Interviewer: The target is a bacterial flavin reductase.

Target sequence: MQADPGGPGKAAFKQAVGRFASGVTIITTALQDEMHGITASAFTSLSLDPLQVLVCIRNDSRLTEMIATSGHFAVNILSSEQQDLSNEYARPGRPPARVNSPGLPFRPGVTGAPVLEDALAYVECGLAAVHPGGDHTIFVGDVRAAGHNGERSPLVYWCGSYCQVPAAS

Starting nanobody: EVQLVESGGGLVQPGGSLRLSCAASGYTGMFLKEGWYRQAPGKGREFVAAIRVPGSTEYADSVKGRFTISRDNSKNTVYLQMNSLRAEDTAVYYCAAAKTVPSEPKYWGQGTQVTVSS

Backbone model:
Amino acid sequence: MQADPGGPGKAAFKQAVGRFASGVTIITTALQDEMHGITASAFTSLSLDPLQVLVCIRNDSRLTEMIATSGHFAVNILSSEQQDLSNEYARPGRPPARVNSPGLPFRPGVTGAPVLEDALAYVECGLAAVHPGGDHTIFVGDVRAAGHNGERSPLVYWCGSYCQVPAAS
Amino acid sequence: EVQLVESGGGLVQPGGSLRLSCAASGYTGMFLKEGWYRQAPGKGREFVAAIRVPGSTEYADSVKGRFTISRDNSKNTVYLQMNSLRAEDTAVYYCAAAKTVPSEPKYWGQGTQVTVSS
Repeated sequence: MQADPGGPGKAAFKQAVGRFASGVTIITTALQDEMHGITASAFTSLSLDPLQVLVCIRNDSRLTEMIATSGHFAVNILSSEQQDLSNEYARPGRPPARVNSPGLPFRPGVTGAPVLEDALAYVECGLAAVHPGGDHTIFVGDVRAAGHNGERSPLVYWCGSYCQVPAAS
Repeated sequence: EVQLVESGGGLVQPGGSLRLSCAASGYTGMFLKEGWYRQAPGKGREFVAAIRVPGSTEYADSVKGRFTISRDNSKNTVYLQMNSLRAEDTAVYYCAAAKTVPSEPKYWGQGTQVTVSS
């Protein structure tokens, strides 16, 4: 078979990048009495001076408009016990929820962004910059608050599946 | 320092077209909202069109169907395509942007003159 001179297809690309094991996040924001969140792996720490992170959210997501309007977001890093929550917030077409809905596992943080109770860790951000990224929007956040919950194992995503972290050796 | 620079103004006959450009320097990201305002002699500055992250647009009633705002991310430039121009469109056109929340304009260009005249 000959190599494709226009680059790899999407399947080959996904197979390659899926070899990079990652944590799993839910990115959240709130406007008025509504909140929205999306499961995402496109998160990275960016800078220590100033403290910054970035996230990449699909352009057709309601979350993208909401972050651009609210000017804040939170990154909720999931523990290994939160796989069902990851699946819930990964489903397309979910509408925003009311912030006081029964059973909602988020509380407003110091920025007003929803912070996941019992997440492995979280980072709250004010919006610092926005960049285009193809079919995604890149949001750079100035970190306003951060925390973590004790000794918990991370939820890991690898090769299209959730994985457990091996025991330390 | 963020600076906005308009171009593309000029003299055009009624029914004609012009394309205004707004290039930003001193900031390589996207503004949360970018837009165009205009000011005719003896009048206040009025809203014309805006584009918001990730791409929704808004137009004043007086220009709907004739003007189109767009953004070229590769050039960090916002455009206003003005078609079917009329004498009442004569004004200085200003590019404006909001980098942060709240999204009211905080950065303004110097303006470019558009004159619609036979």

Designer: The structures here are modeled, so every effect on binding is a prediction, not a measurement.

Interviewer: Numbering sequentially along each chain, the first step is P54F in the binder's CDR2. The proline rests against target N59, T64 and E65. What happens?

Designer: Predicted affinity is about the same, so the starting design remains the running best. Phenylalanine keeps target T64 and E65 and trades N59 for A68 and T137. Binder L32 and V53 both lose A68, and V53 loses target V130, which may cancel any gain.

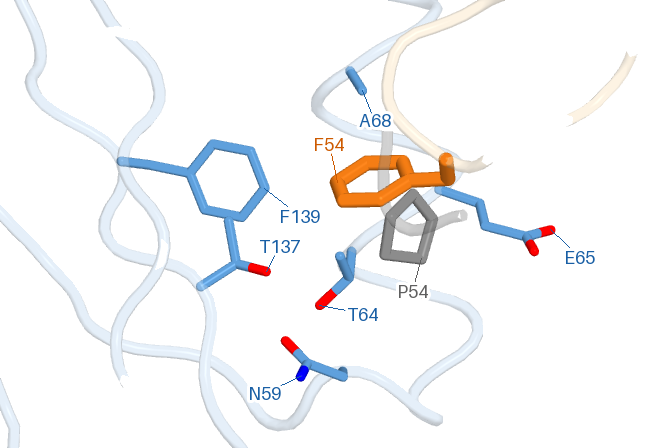
P54F, with the old side chain gray, the new one orange, and target N59, T64, E65, A68, T137 and F139 blue. Only one of the repeated predictions is pictured each time, with dashes for its possible hydrogen bonds; the text goes by what most predictions agree on, which may be fewer bonds.

Interviewer: What about M30L in CDR1? The methionine lies against target V130, H131 and P132, with a backbone-to-backbone hydrogen bond to V130.

Designer: The calculation has no real preference, and methionine stays. Leucine preserves the bond and the packing, so it seems an adequate hydrophobic stand-in.

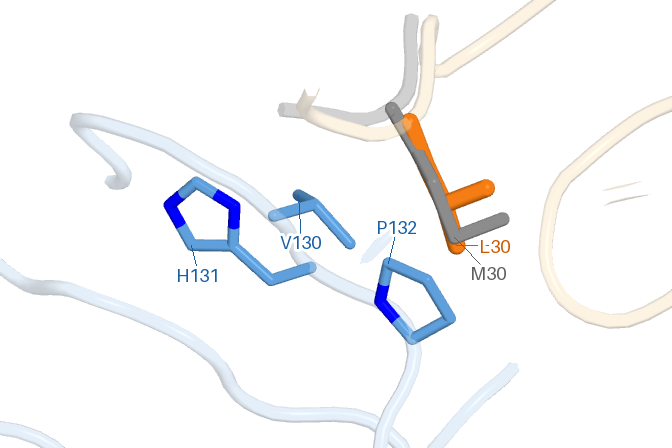
M30L beside target V130, H131 and P132.

Interviewer: Binder V53, in CDR2, touches target A68 and V130. How does V53L fare?

Designer: It is strongly disfavored by the calculation. No reliable bound arrangement emerges; perhaps the space between the target's helix and strand is too tight for leucine.

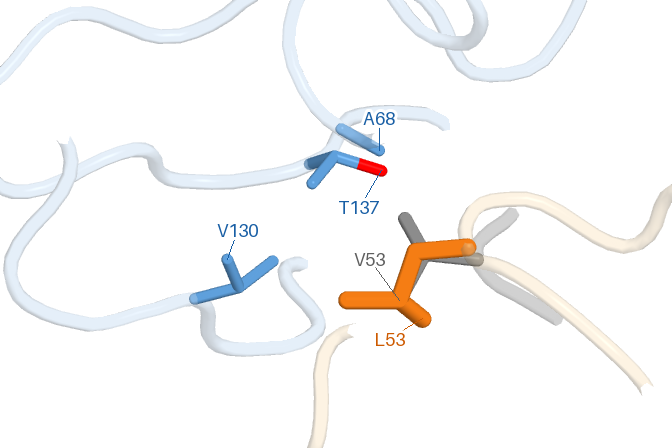
V53L with target A68, V130 and T137.

Interviewer: And G29V, where the CDR1 glycine only grazes target V130 and H131?

Designer: That is expected to reduce affinity greatly. The binder's placement becomes uncertain, possibly because the loop needs glycine's small size or backbone freedom.

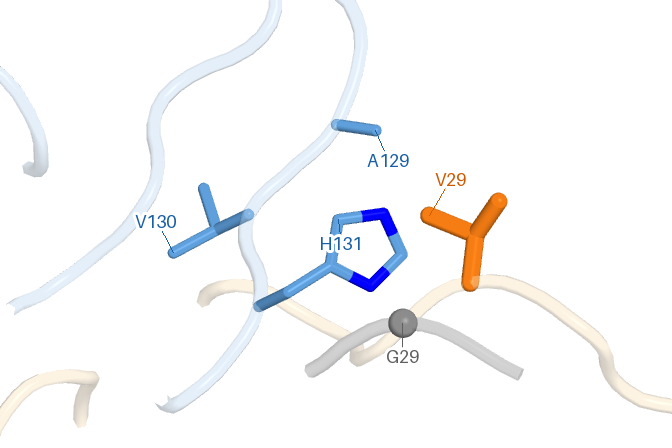
G29V near target A129, V130 and H131.

Interviewer: P54W replaces the binder proline that meets target N59, T64 and E65. What is the result?

Designer: The calculation disfavors it and finds no convincing pose. Tryptophan may be too bulky for a site that accommodates phenylalanine.

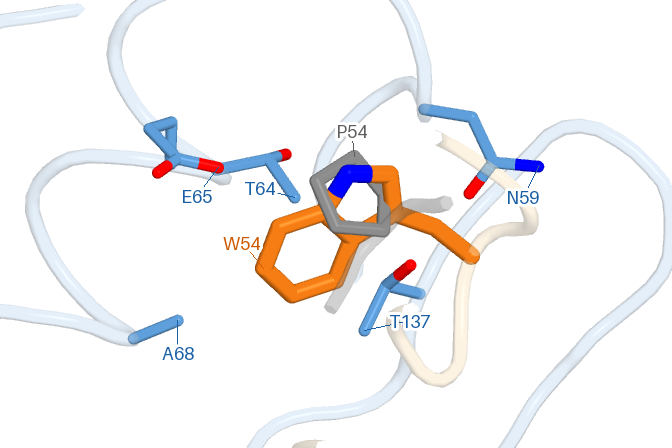
P54W with target N59, T64, E65, A68 and T137.

Interviewer: What does M30V do to the binder position lying along target V130, H131 and P132?

Designer: A large reduction in affinity is expected, with no dependable pose. Valine is shorter than methionine or leucine and branches next to the backbone, which may spoil the fit.

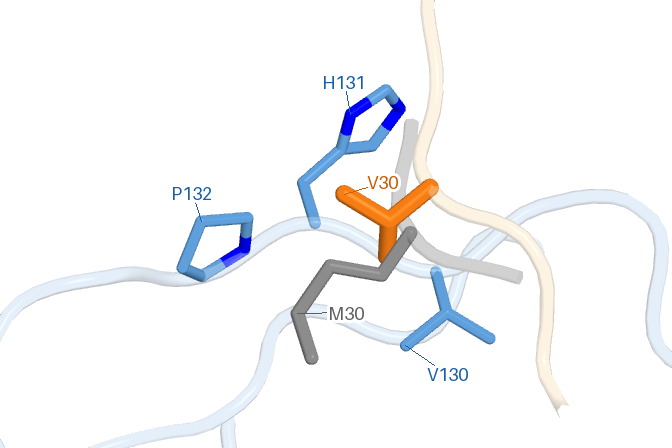
M30V alongside target V130, H131 and P132.

Interviewer: In CDR3, V101 contacts target G71. What comes of V101T?

Designer: It is neither favored nor disfavored, so valine stays. Threonine makes no lasting target contact, but binder T100 picks up target L127 and A128, and binder P102 picks up target T69. These shifts may balance out.

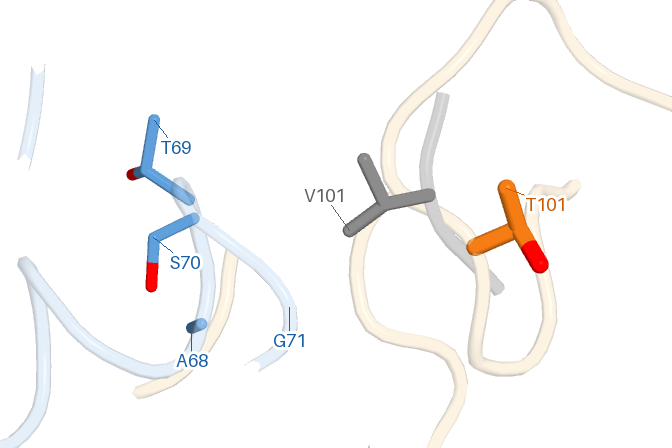
V101T near target A68, T69, S70 and G71.

Interviewer: How about P54T, at the binder's contact with target N59, T64 and E65?

Designer: The calculation heavily disfavors it and cannot place the binder with confidence. A small polar residue may supply neither proline's rigidity nor phenylalanine's compensating surface.

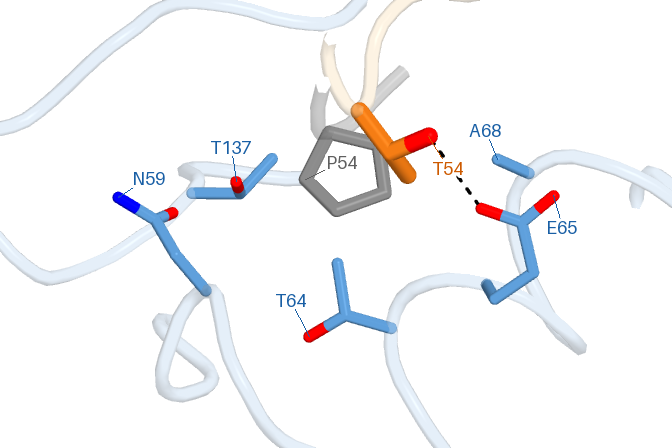
P54T among target N59, T64, E65, A68 and T137.

Interviewer: L32 in CDR1 sits against target A68 and L127. What follows from L32R?

Designer: Affinity is expected to fall sharply. There is no trustworthy pose to inspect, but a long, charged side chain plausibly suits this nonpolar patch poorly.

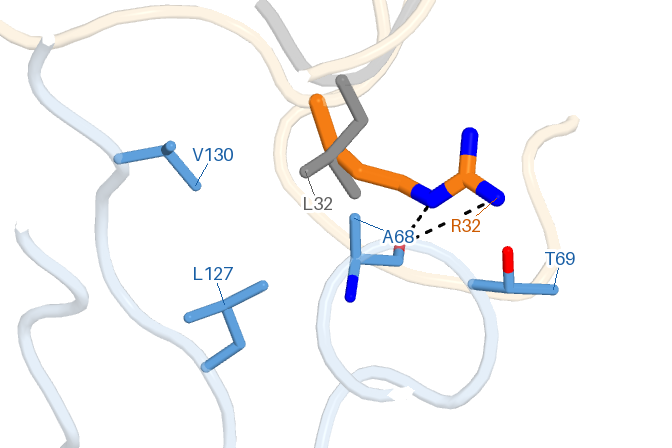
L32R with target A68, T69, L127 and V130.

Interviewer: And G29T, at the binder glycine that brushes target V130 and H131?

Designer: It is disfavored by the calculation, and the binding geometry is unresolved. Threonine branches like valine, so both may crowd or strain the loop.

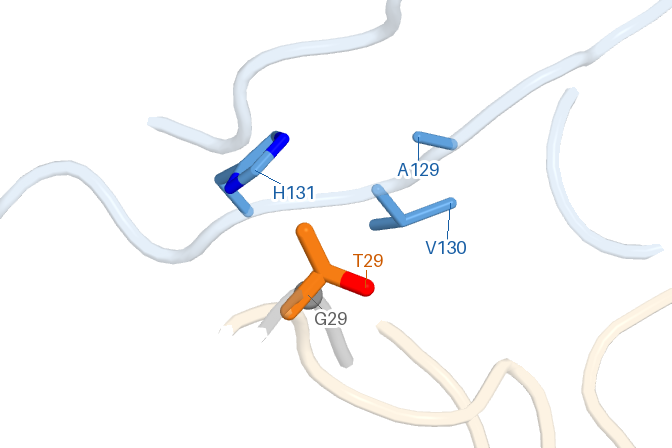
G29T beside target A129, V130 and H131.

Interviewer: L32M changes the binder leucine next to target A68 and L127. How does it compare?

Designer: It is expected to reduce affinity substantially, and no clear pose forms. Methionine is uncharged, so length or shape may matter here.

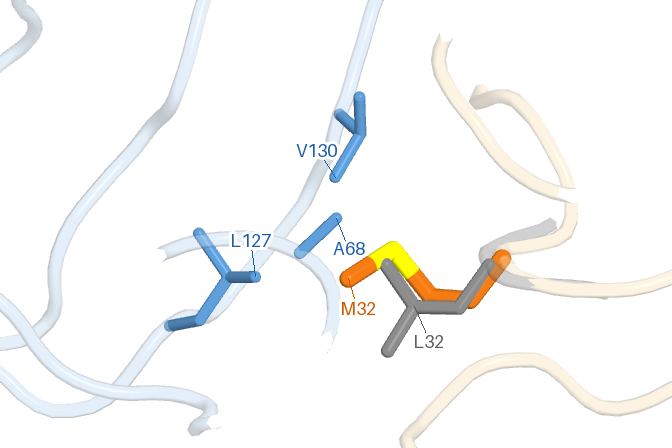
L32M near target A68, L127 and V130.

Interviewer: What about L32F, at that same contact with target A68 and L127?

Designer: The calculation strongly disfavors it, leaving the binder without a credible placement. The ring may need more room than the site offers.

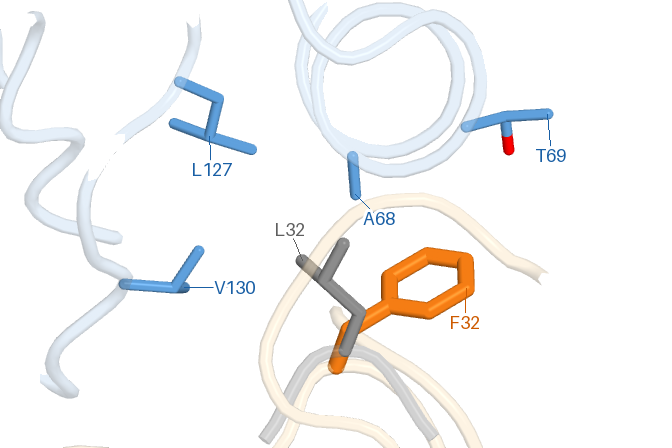
L32F alongside target A68, T69, L127 and V130.

Interviewer: And L32V, again replacing the leucine against target A68 and L127?

Designer: This substitution is favored by the calculation and becomes the running best. Valine keeps A68 and gives up L127. Binder T100 now meets target L127 and A128, binder S56 hydrogen-bonds to target E65, and binder V101 leaves target G71. A smaller hydrophobic residue may let the neighboring loops settle, consistent with the results for arginine, methionine and phenylalanine.

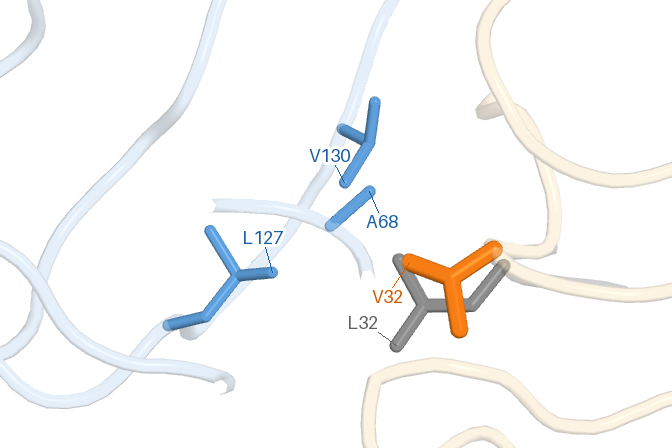
L32V with target A68, L127 and V130.

Interviewer: With L32V carried forward, binder V101 has no stable target contact. What does V101P do?

Designer: It is expected to enhance affinity and joins L32V in the running best. Proline nestles against target T69, S70 and G71. Binder P102 loses T69, while binder Y27 gains a hydrogen bond to the backbone of target V130. Proline probably holds CDR3 in a shape that suits the end of the target's helix.

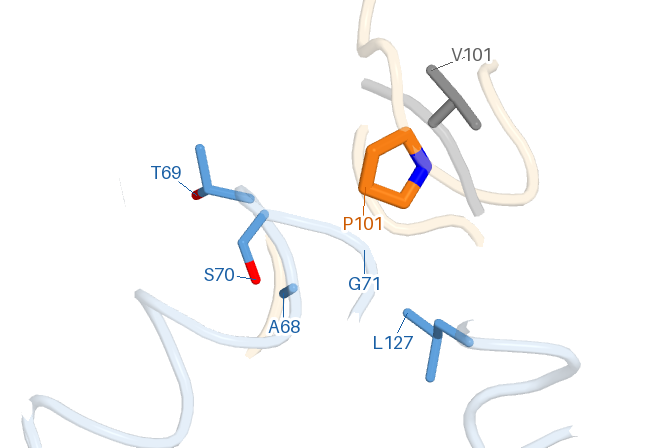
V101P beside target A68, T69, S70, G71 and L127.

Interviewer: On this background, how does P54F fare? The binder proline still touches target N59, T64 and E65.

Designer: Now the calculation disfavors it. Phenylalanine contacts target T64, E65 and A68, but binder V53 loses target A68 and V130, and binder Y27 loses its hydrogen bond. The once neutral substitution may now have more to disrupt.

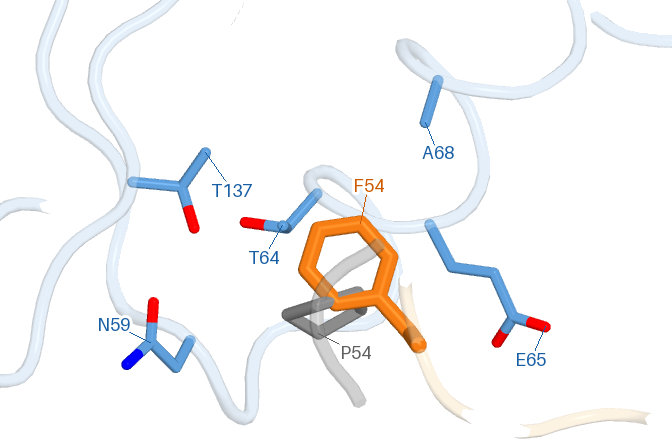
P54F near target N59, T64, E65, A68 and T137.

Interviewer: And P54D, replacing the same proline against target N59, T64 and E65?

Designer: A steep drop in affinity is expected. Aspartate puts a negative charge close to target E65, which likely repels it. Binder V53 also loses target A68, and binder framework residue N73 loses target P132.

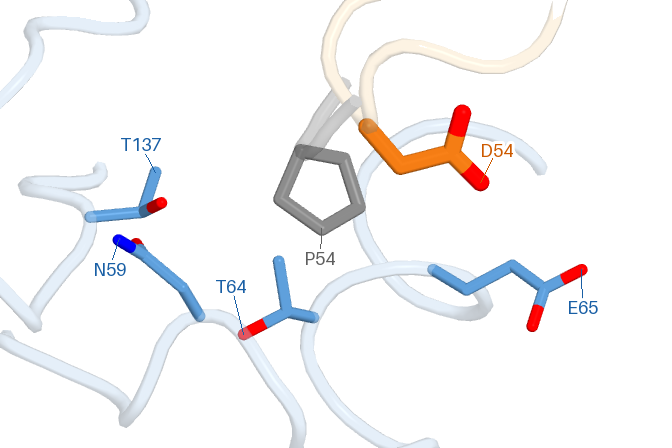
P54D with target N59, T64, E65 and T137.

Interviewer: Y27 in CDR1 hydrogen-bonds to the backbone of target V130. What happens with Y27G?

Designer: It is disfavored by the calculation. Glycine has no persistent contact with the target, suggesting that the tyrosine's bond contributes, though added loop flexibility could also matter.

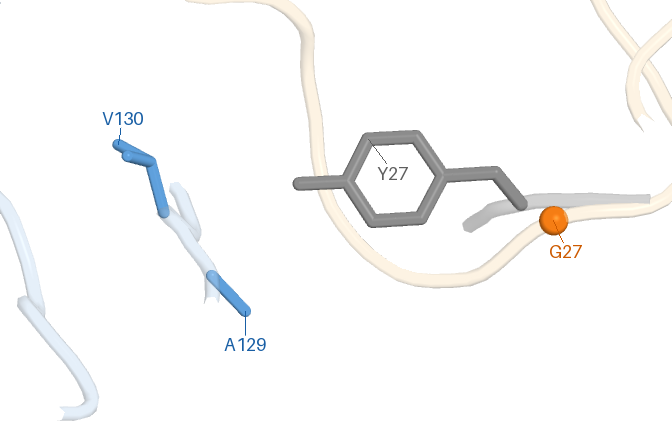
Y27G beside target A129 and V130.

Interviewer: What about M30F? The binder methionine still bonds to the backbone of target V130 and touches V130, H131 and P132.

Designer: It is expected to reduce affinity greatly. Phenylalanine retains the bond and the same neighbors, so the contacts do not explain the result.

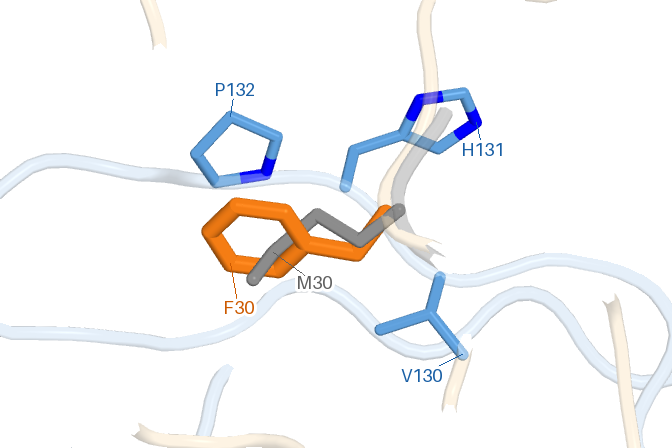
M30F with target V130, H131 and P132.

Interviewer: Which design comes out best overall?

Designer: The one carrying L32V and V101P. The calculation strongly favors it over the start, with moderate confidence in its predicted interface.

Final sequence: EVQLVESGGGLVQPGGSLRLSCAASGYTGMFVKEGWYRQAPGKGREFVAAIRVPGSTEYADSVKGRFTISRDNSKNTVYLQMNSLRAEDTAVYYCAAAKTPPSEPKYWGQGTQVTVSS

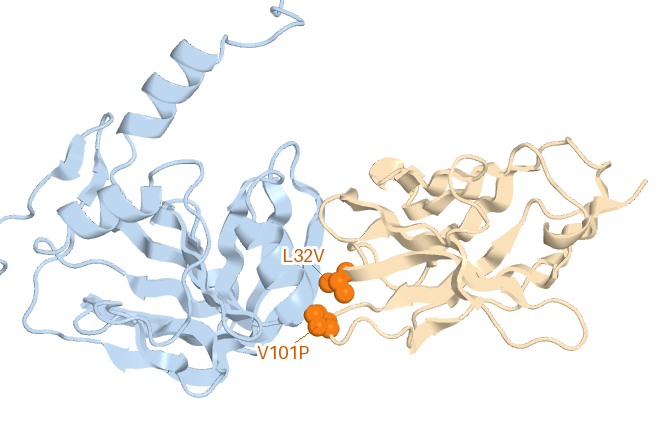
The whole final complex, with the target pale blue, the binder pale orange, and the L32V and V101P side chains as orange spheres.

Interviewer: What does this target want from a binder?

Designer: The predictions favor a close fit to the target's helix around A68 and its strand around V130. Along the strand, binder Y27 and M30 hydrogen-bond to the V130 backbone, while binder T100 covers target L127 and A128 and binder N73 meets target P132. Binder position 30 accepts methionine or, on the starting background, leucine, but valine and phenylalanine are disfavored.

Along the helix, the predictions favor compact nonpolar binder residues: valines at 32 and 53 against target A68, proline at 54 against target N59, T64 and E65, and proline at 101 against target T69, S70 and G71.

They argue against enlarging binder positions 32 or 53, putting a branched residue at 29, or stripping the side chain from 27. At 54, no tested replacement improves on proline, and threonine or a negative charge beside target E65 is predicted to be especially costly.